The target was an addiction module protein from bacteria, with this sequence: MTQEEKKILIQDIKLLINSSDEPLVEINPKFLEYFTDDELMALRDDLIVKKRDVMKNNSEWLNDIYEKTKKDEL

The starting design was a 76-residue minibinder: SNAGESPEELLRRRLREAVIEAATIILIIFLHHVKRHGKPAREFAELVIEQLEELDELVGDENVRKILAIVRNLAN

Here is the predicted structure of the unmutated complex.
Amino acid sequence: MTQEEKKILIQDIKLLINSSDEPLVEINPKFLEYFTDDELMALRDDLIVKKRDVMKNNSEWLNDIYEKTKKDEL
Amino acid sequence: SNAGESPEELLRRRLREAVIEAATIILIIFLHHVKRHGKPAREFAELVIEQLEELDELVGDENVRKILAIVRNLAN
């Protein structure tokens, strides 16, 4: 992936995670530094799908993850 | 729609919604990293926890606290 292509990809992800140009809360862009180019592409695709669905049913989805995490870690 | 919401109540509701949304997206990002790597890099987990703690300080919401607990448990 070229540097220009990666810049565009990161800009796309930033718009997906912040919901707008001027978000009330900005998610730390440094999180993306821990992802490879292939991982960033997969994250973008995942955010497109999951953001729509998760925002609609946040509490149920969150409780499910919380219970699964407790079983695995406890 | 509800015409009884004051400007202060509207602003507080919008802030709470924005904080919950941000924390939820942070969890998605974190889970994506954990799934691909098996466990988070320590520095990454520390950055995630730091921002979630800032969000918890802005708005004391049960959803934010659950997200923080999930991240701490997976980072441990």

The site was a largely helical, hydrophobic stretch of the target. The binder's first helix ran along it, setting Ile25, Ile28 and Ile29 among target Ile17, Ile27, Phe35, Leu43, Leu47 and Trp61. The second helix covered target Phe31 and Tyr34, while the third lay against target Leu62, Ile65 and Tyr66.

Every structure and outcome here was computed, and nothing was measured. Each design made substitutions in the current lead, meaning the best binder so far, which at first was the starting design.

## Design 1: position 50

Changing glutamate 50 to lysine left predicted binding about the same. Neither side chain made lasting contact with the target from this spot on the second helix, so the reversed charge probably had little to act on. The substitution was not kept.

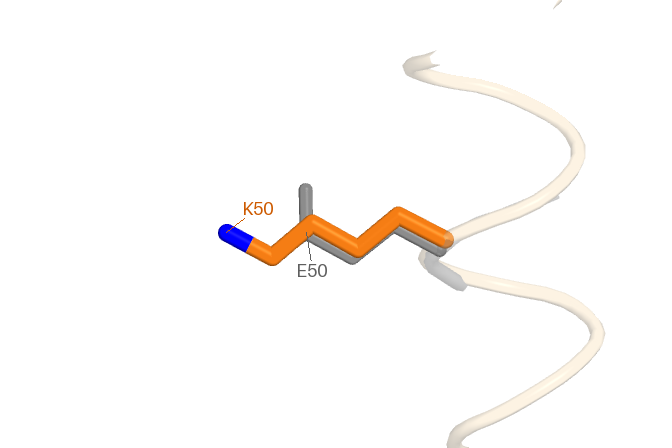
Glutamate 50 to lysine, with the old side chain gray and the new one orange; target residues, blue in close-ups, were too distant to draw here. In every panel, a dashed line is a polar contact in that particular model; the description keeps to bonds found in a majority of the models.

## Design 2: positions 31, 47 and 66

With leucine 31 to aspartate, leucine 47 to isoleucine and lysine 66 to valine, the modelled interface deteriorated sharply. Binder Asp31 put a charge near the target's hydrophobic Ile65. Binder Ile47 kept target Tyr34 but lost Phe31, as did binder Ile26 and Val48, and binder Val66 gave up the lysine's hydrogen bond to target Asn63. Poorer coverage of the phenylalanine ring was one plausible cost, but no substitution could be blamed individually.

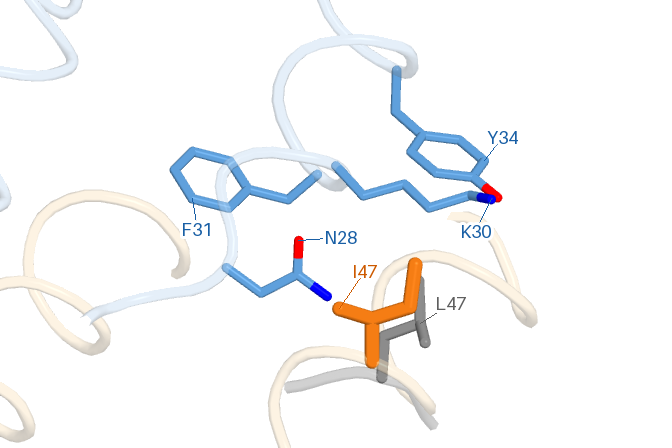
Leucine 47 to isoleucine, beside target Asn28, Lys30, Phe31 and Tyr34.

## Design 3: positions 18, 25 and 28

Alanine 18 to leucine, isoleucine 25 to phenylalanine and isoleucine 28 to leucine together made predicted binding far weaker. In the current lead, Ala18 met target Leu24, Ile25 sat among target Ile17, Ile27 and Lys51, and Ile28 reached target Leu47 and Trp61. The altered binder could not be placed reliably, so its contacts were unknown. Added bulk may have spoiled a close fit.

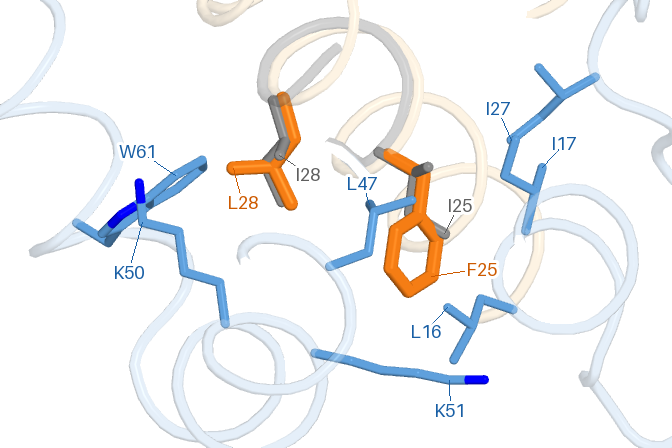
Isoleucine 25 to phenylalanine and isoleucine 28 to leucine, with target residues including Ile17, Ile27, Leu47 and Trp61.

## Design 4: position 43

Shortening glutamate 43 to aspartate made no appreciable difference to predicted affinity. Both acids rested against target Tyr34, and aspartate also formed a hydrogen bond with it. Such bonds often replace similar ones to water, which may explain the lack of gain. The current lead stayed.

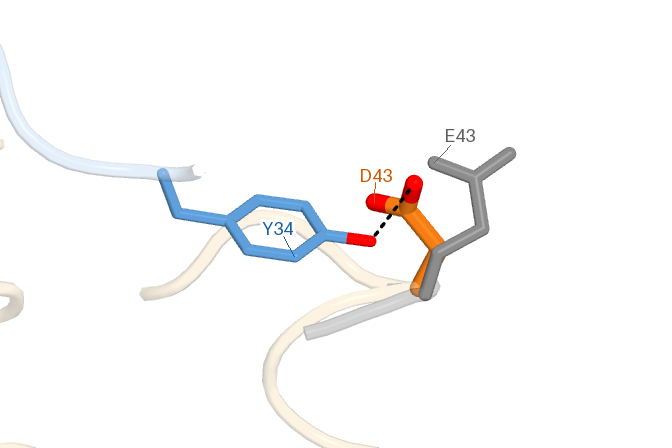
Glutamate 43 to aspartate, next to target Tyr34.

## Design 5: position 66

The substitution of lysine 66 to leucine left the modelled interface about as good as before. Lysine had touched target Leu62 and hydrogen-bonded to target Asn63; leucine lay against both and reached target Tyr66. Elsewhere, binder Asn63 gained a hydrogen bond to target Ser59, while binder Ile28 lost target Trp61. These exchanges apparently balanced, and the design was not adopted.

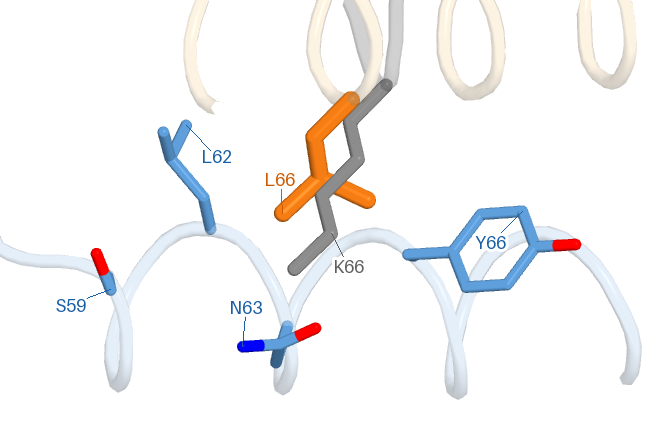
Lysine 66 to leucine, among target Ser59, Leu62, Asn63 and Tyr66.

## Design 6: position 21

After glutamate 21 to glutamine, predicted affinity held steady, and the current lead was retained. The neutral amide stayed against target Met55 but lost the acid's hydrogen bond to target Ser19. Neither that bond nor the negative charge seemed essential.

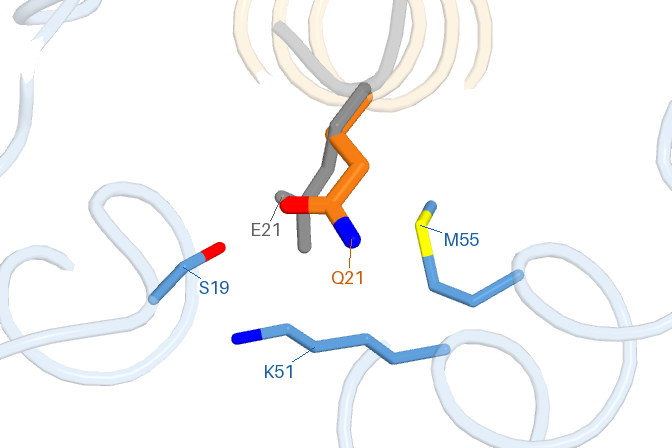
Glutamate 21 to glutamine, near target Ser19, Lys51 and Met55.

## Design 7: positions 18, 28 and 74

This design combined alanine 18 to tyrosine, isoleucine 28 to valine and leucine 74 to phenylalanine, and predicted affinity fell steeply. Binder Tyr18 spread over the target loop from Pro23 to Val25 and hydrogen-bonded to its backbone, while binder Phe74 added contact with target Leu74. The shorter binder Val28 kept target Trp61 but no longer reached target Leu47. That central loss may have mattered, although the contacts did not readily explain so large a fall.

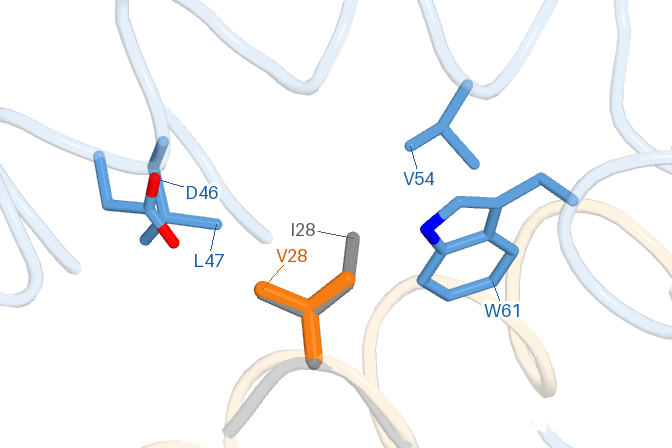
Isoleucine 28 to valine, with target Asp46, Leu47, Val54 and Trp61.

## Design 8: position 43

Glutamate 43 to tryptophan, on its own, gave much weaker predicted binding. Tryptophan still touched target Tyr34, but binder Phe44 and Leu47 both lost contact with that ring. Since the small aspartate had been tolerated here, the likely problem was a bulky side chain displacing its neighbours from their partner.

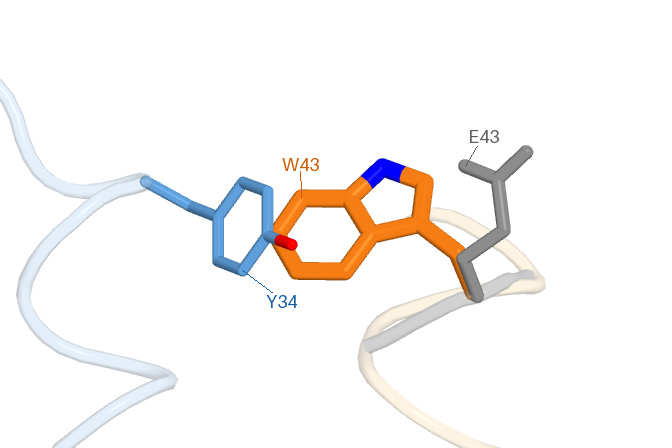
Glutamate 43 to tryptophan, beside target Tyr34.

## Design 9: position 55

Changing leucine 55 to isoleucine had little effect on predicted binding. Leucine had only grazed target Val25, whereas isoleucine settled against it. Meanwhile binder Leu47 exchanged target Tyr34 for Lys30. The closer local fit brought no net benefit and was not carried forward.

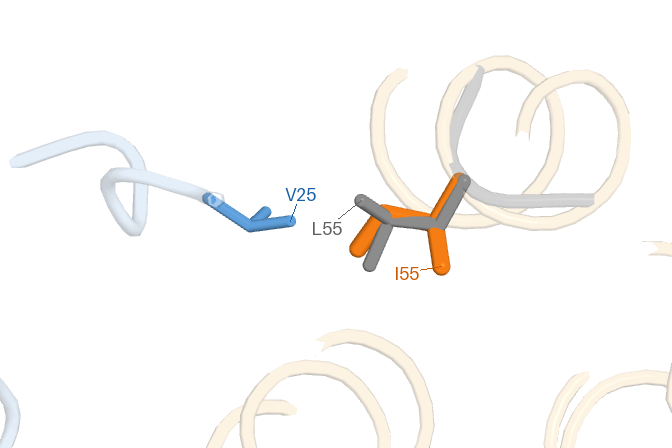
Leucine 55 to isoleucine, facing target Val25.

## Design 10: position 33

With histidine 33 to leucine, the modelled interface neither improved nor deteriorated noticeably. Leucine preserved the contacts with target Tyr34 and Phe35 and added Glu39, but binder Phe44 lost target Phe35 and binder Ile28 lost target Leu47. An aliphatic side chain could apparently stand in for the ring. The starting design remained the current lead.

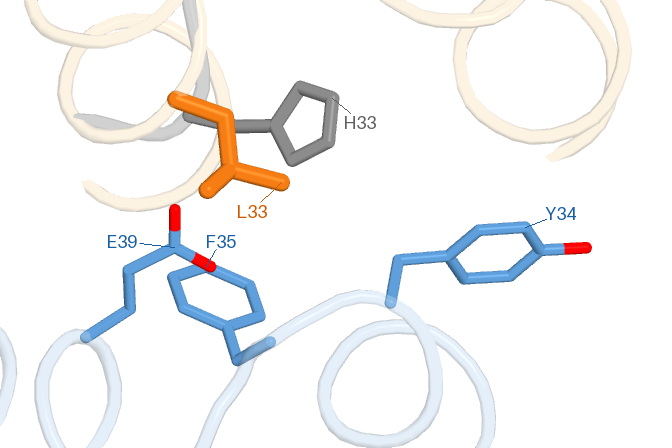
Histidine 33 to leucine, near target Tyr34, Phe35 and Glu39.

## Design 11: positions 28, 29 and 69

Isoleucine 28 to arginine, isoleucine 29 to methionine and alanine 69 to tryptophan together lowered predicted affinity. Binder Arg28 hydrogen-bonded to target Asn58, but lost target Leu47 and brought its positive charge close to target Lys50. Binder Met29 traded target Ile17 and Phe35 for Phe31 and Leu32, while binder Trp69 reached target Tyr66, Thr69 and Lys70. Charge repulsion and altered central packing may have outweighed the additions, though their effects could not be separated.

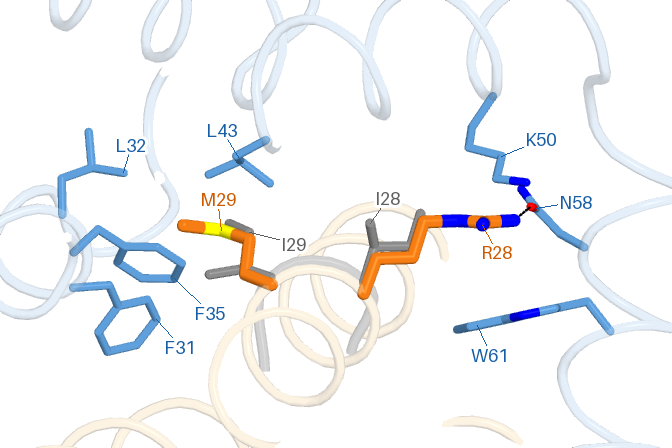
Isoleucine 28 to arginine and isoleucine 29 to methionine, with target residues including Phe31, Leu43, Lys50 and Trp61.

## Design 12: position 67

Trimming isoleucine 67 to alanine improved the modelled interface, and this design became the current lead. Isoleucine had pressed against target Leu62, which alanine scarcely reached. However, binder Asn63 gained packing and a hydrogen bond with target Ser59, and binder Thr24 settled against target Asn58. The smaller residue may have let the helices seat more comfortably, even though binder Ile28 lost target Leu47 and binder Lys66 lost target Leu62.

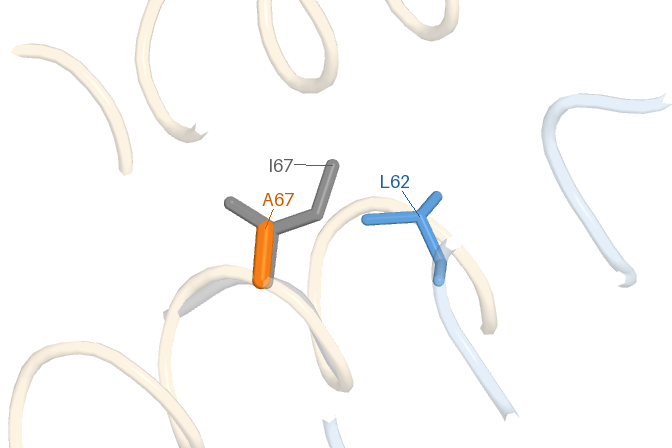
Isoleucine 67 to alanine, opposite target Leu62.

## Design 13: positions 19, 24 and 66

Adding valine 19 to alanine, threonine 24 to serine and lysine 66 to leucine made predicted binding stronger, and all three joined Ala67 in the current lead. Binder position 19 only brushed target Val25 before and after, but neighbouring Ala18 now reached that residue. Binder Ser24 gave up target Met55, kept Trp61 and hydrogen-bonded to Asn58. Binder Leu66 replaced a hydrogen bond to target Asn63 with packing across target Leu62, Asn63 and Tyr66.

That leucine alone had been neutral in the starting design. The gain might therefore have come from the two smaller side chains, or from the combination acting alongside Ala67.

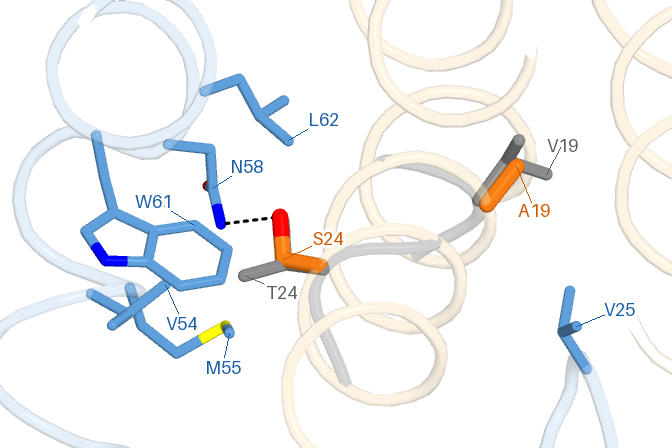
Threonine 24 to serine and valine 19 to alanine, with target residues including Val25, Met55, Asn58 and Trp61.

## Design 14: position 58

Enlarging leucine 58 to tryptophan left predicted affinity essentially level. Both side chains made only glancing contact with target Val25, suggesting that the extra bulk lay mostly outside the interface. The current lead kept its leucine.

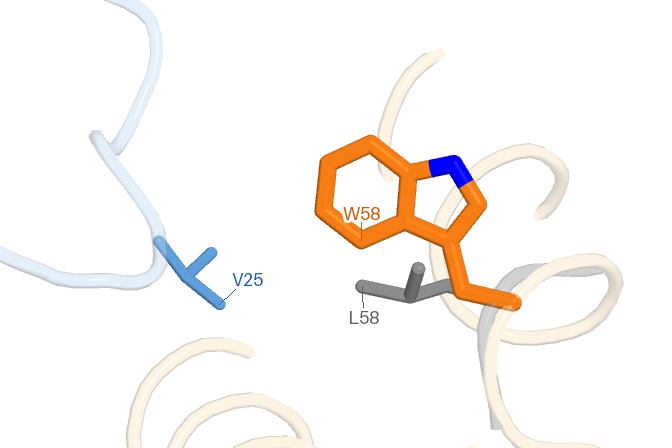
Leucine 58 to tryptophan, near target Val25.

## Design 15: position 55

The single substitution of leucine 55 to valine weakened predicted binding. In the current lead, leucine lay against target Val25, but valine hardly reached it. Binder Ala18 also lost that partner, and binder Ile25 lost target Met55. Isoleucine, which branches like valine but has an extra carbon, had been tolerated earlier, so insufficient reach was the likelier explanation.

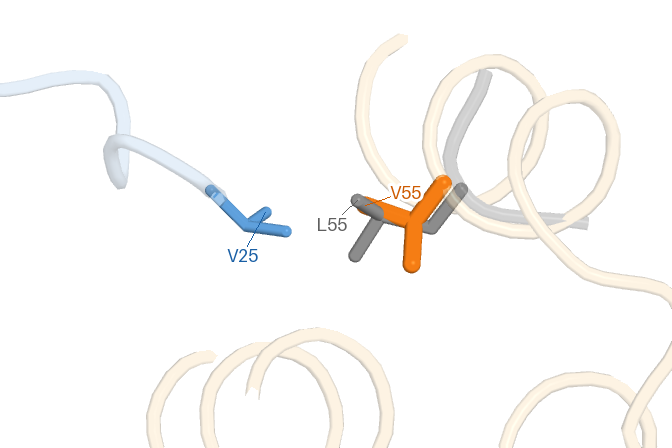
Leucine 55 to valine, facing target Val25.

## Design 16: positions 18, 19 and 55

When alanine 18 to isoleucine, alanine 19 to proline and leucine 55 to phenylalanine were combined, the modelled interface deteriorated badly. Each new residue touched target Val25, but binder position 18 lost target Leu24, and binder Ser24 and Leu31 both lost target Trp61. Proline lacks the backbone hydrogen that helical bonding needs and may have distorted the first helix. Crowding by the two larger side chains was also possible.

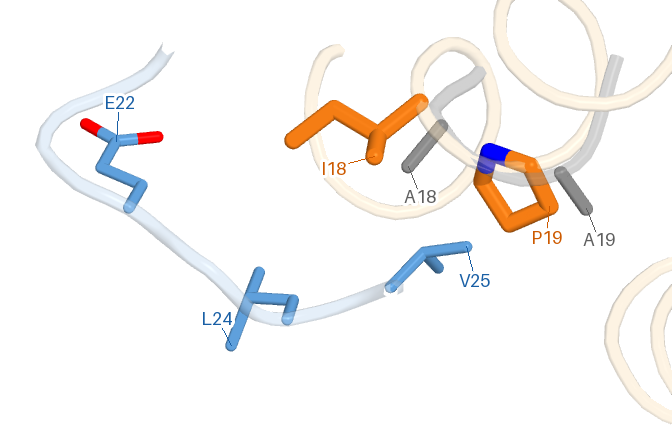
Alanine 18 to isoleucine and alanine 19 to proline, beside target Glu22, Leu24 and Val25.

## Design 17: positions 29, 47 and 63

Isoleucine 29 to phenylalanine, leucine 47 to glutamine and asparagine 63 to threonine produced a large fall in predicted affinity. Binder Phe29 kept the isoleucine's partners and added target Phe31 and Leu32. Binder Gln47 left target Lys30 and Phe31 to hydrogen-bond with Tyr34, and binder Thr63 lost the bond to target Ser59. Target Trp61 again parted from binder Ser24 and Leu31. The larger ring may have shifted the first helix, but any of the substitutions could have contributed.

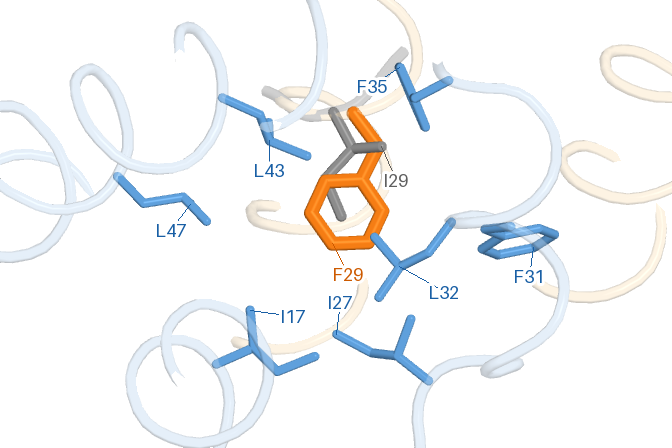
Isoleucine 29 to phenylalanine, among target residues including Ile17, Phe31, Leu32, Phe35 and Leu43.

## The best design and its lessons

The best design overall was design 13: SNAGESPEELLRRRLREAAIEAASIILIIFLHHVKRHGKPAREFAELVIEQLEELDELVGDENVRLALAIVRNLAN

It carried valine 19 to alanine, threonine 24 to serine, lysine 66 to leucine and isoleucine 67 to alanine. Its interface was modelled with confidence, and its predicted binding was far stronger than that of the starting design.

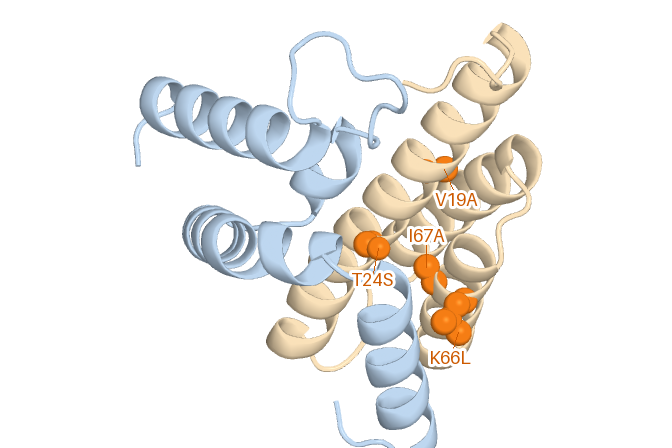
The final complex, with the target pale blue, the binder pale orange and the side chains that differ from the start as orange spheres.

The predictions favored a hydrophobic centre on the binder's first helix, with isoleucine at 25, 28 and 29. Every design that altered these fared worse, though always with other substitutions present. Polar residues flanked them, with binder Ser24, His32 and His37 hydrogen-bonding to target Asn58, Asp46 and Glu39, respectively.

On the second helix, the favored arrangement placed hydrophobic Phe44, Leu47 and Val48 around target Phe31, Gln51 against the target's loop backbone, and a leucine-sized residue at 55 within reach of target Val25. On the third, it paired Asn63 with target Ser59, kept position 67 small, and set Leu66 and Ile70 against target Leu62 and Tyr66.

The clearest things to avoid were tryptophan at binder position 43 and valine at 55. The combined designs also cautioned, less certainly, against bulk at 18, 25 or 29, proline at 19, and charge at 28 or 31. Overall, the predictions favored side chains sized to let the whole binder sit well against the target, and an extra local contact was often not enough.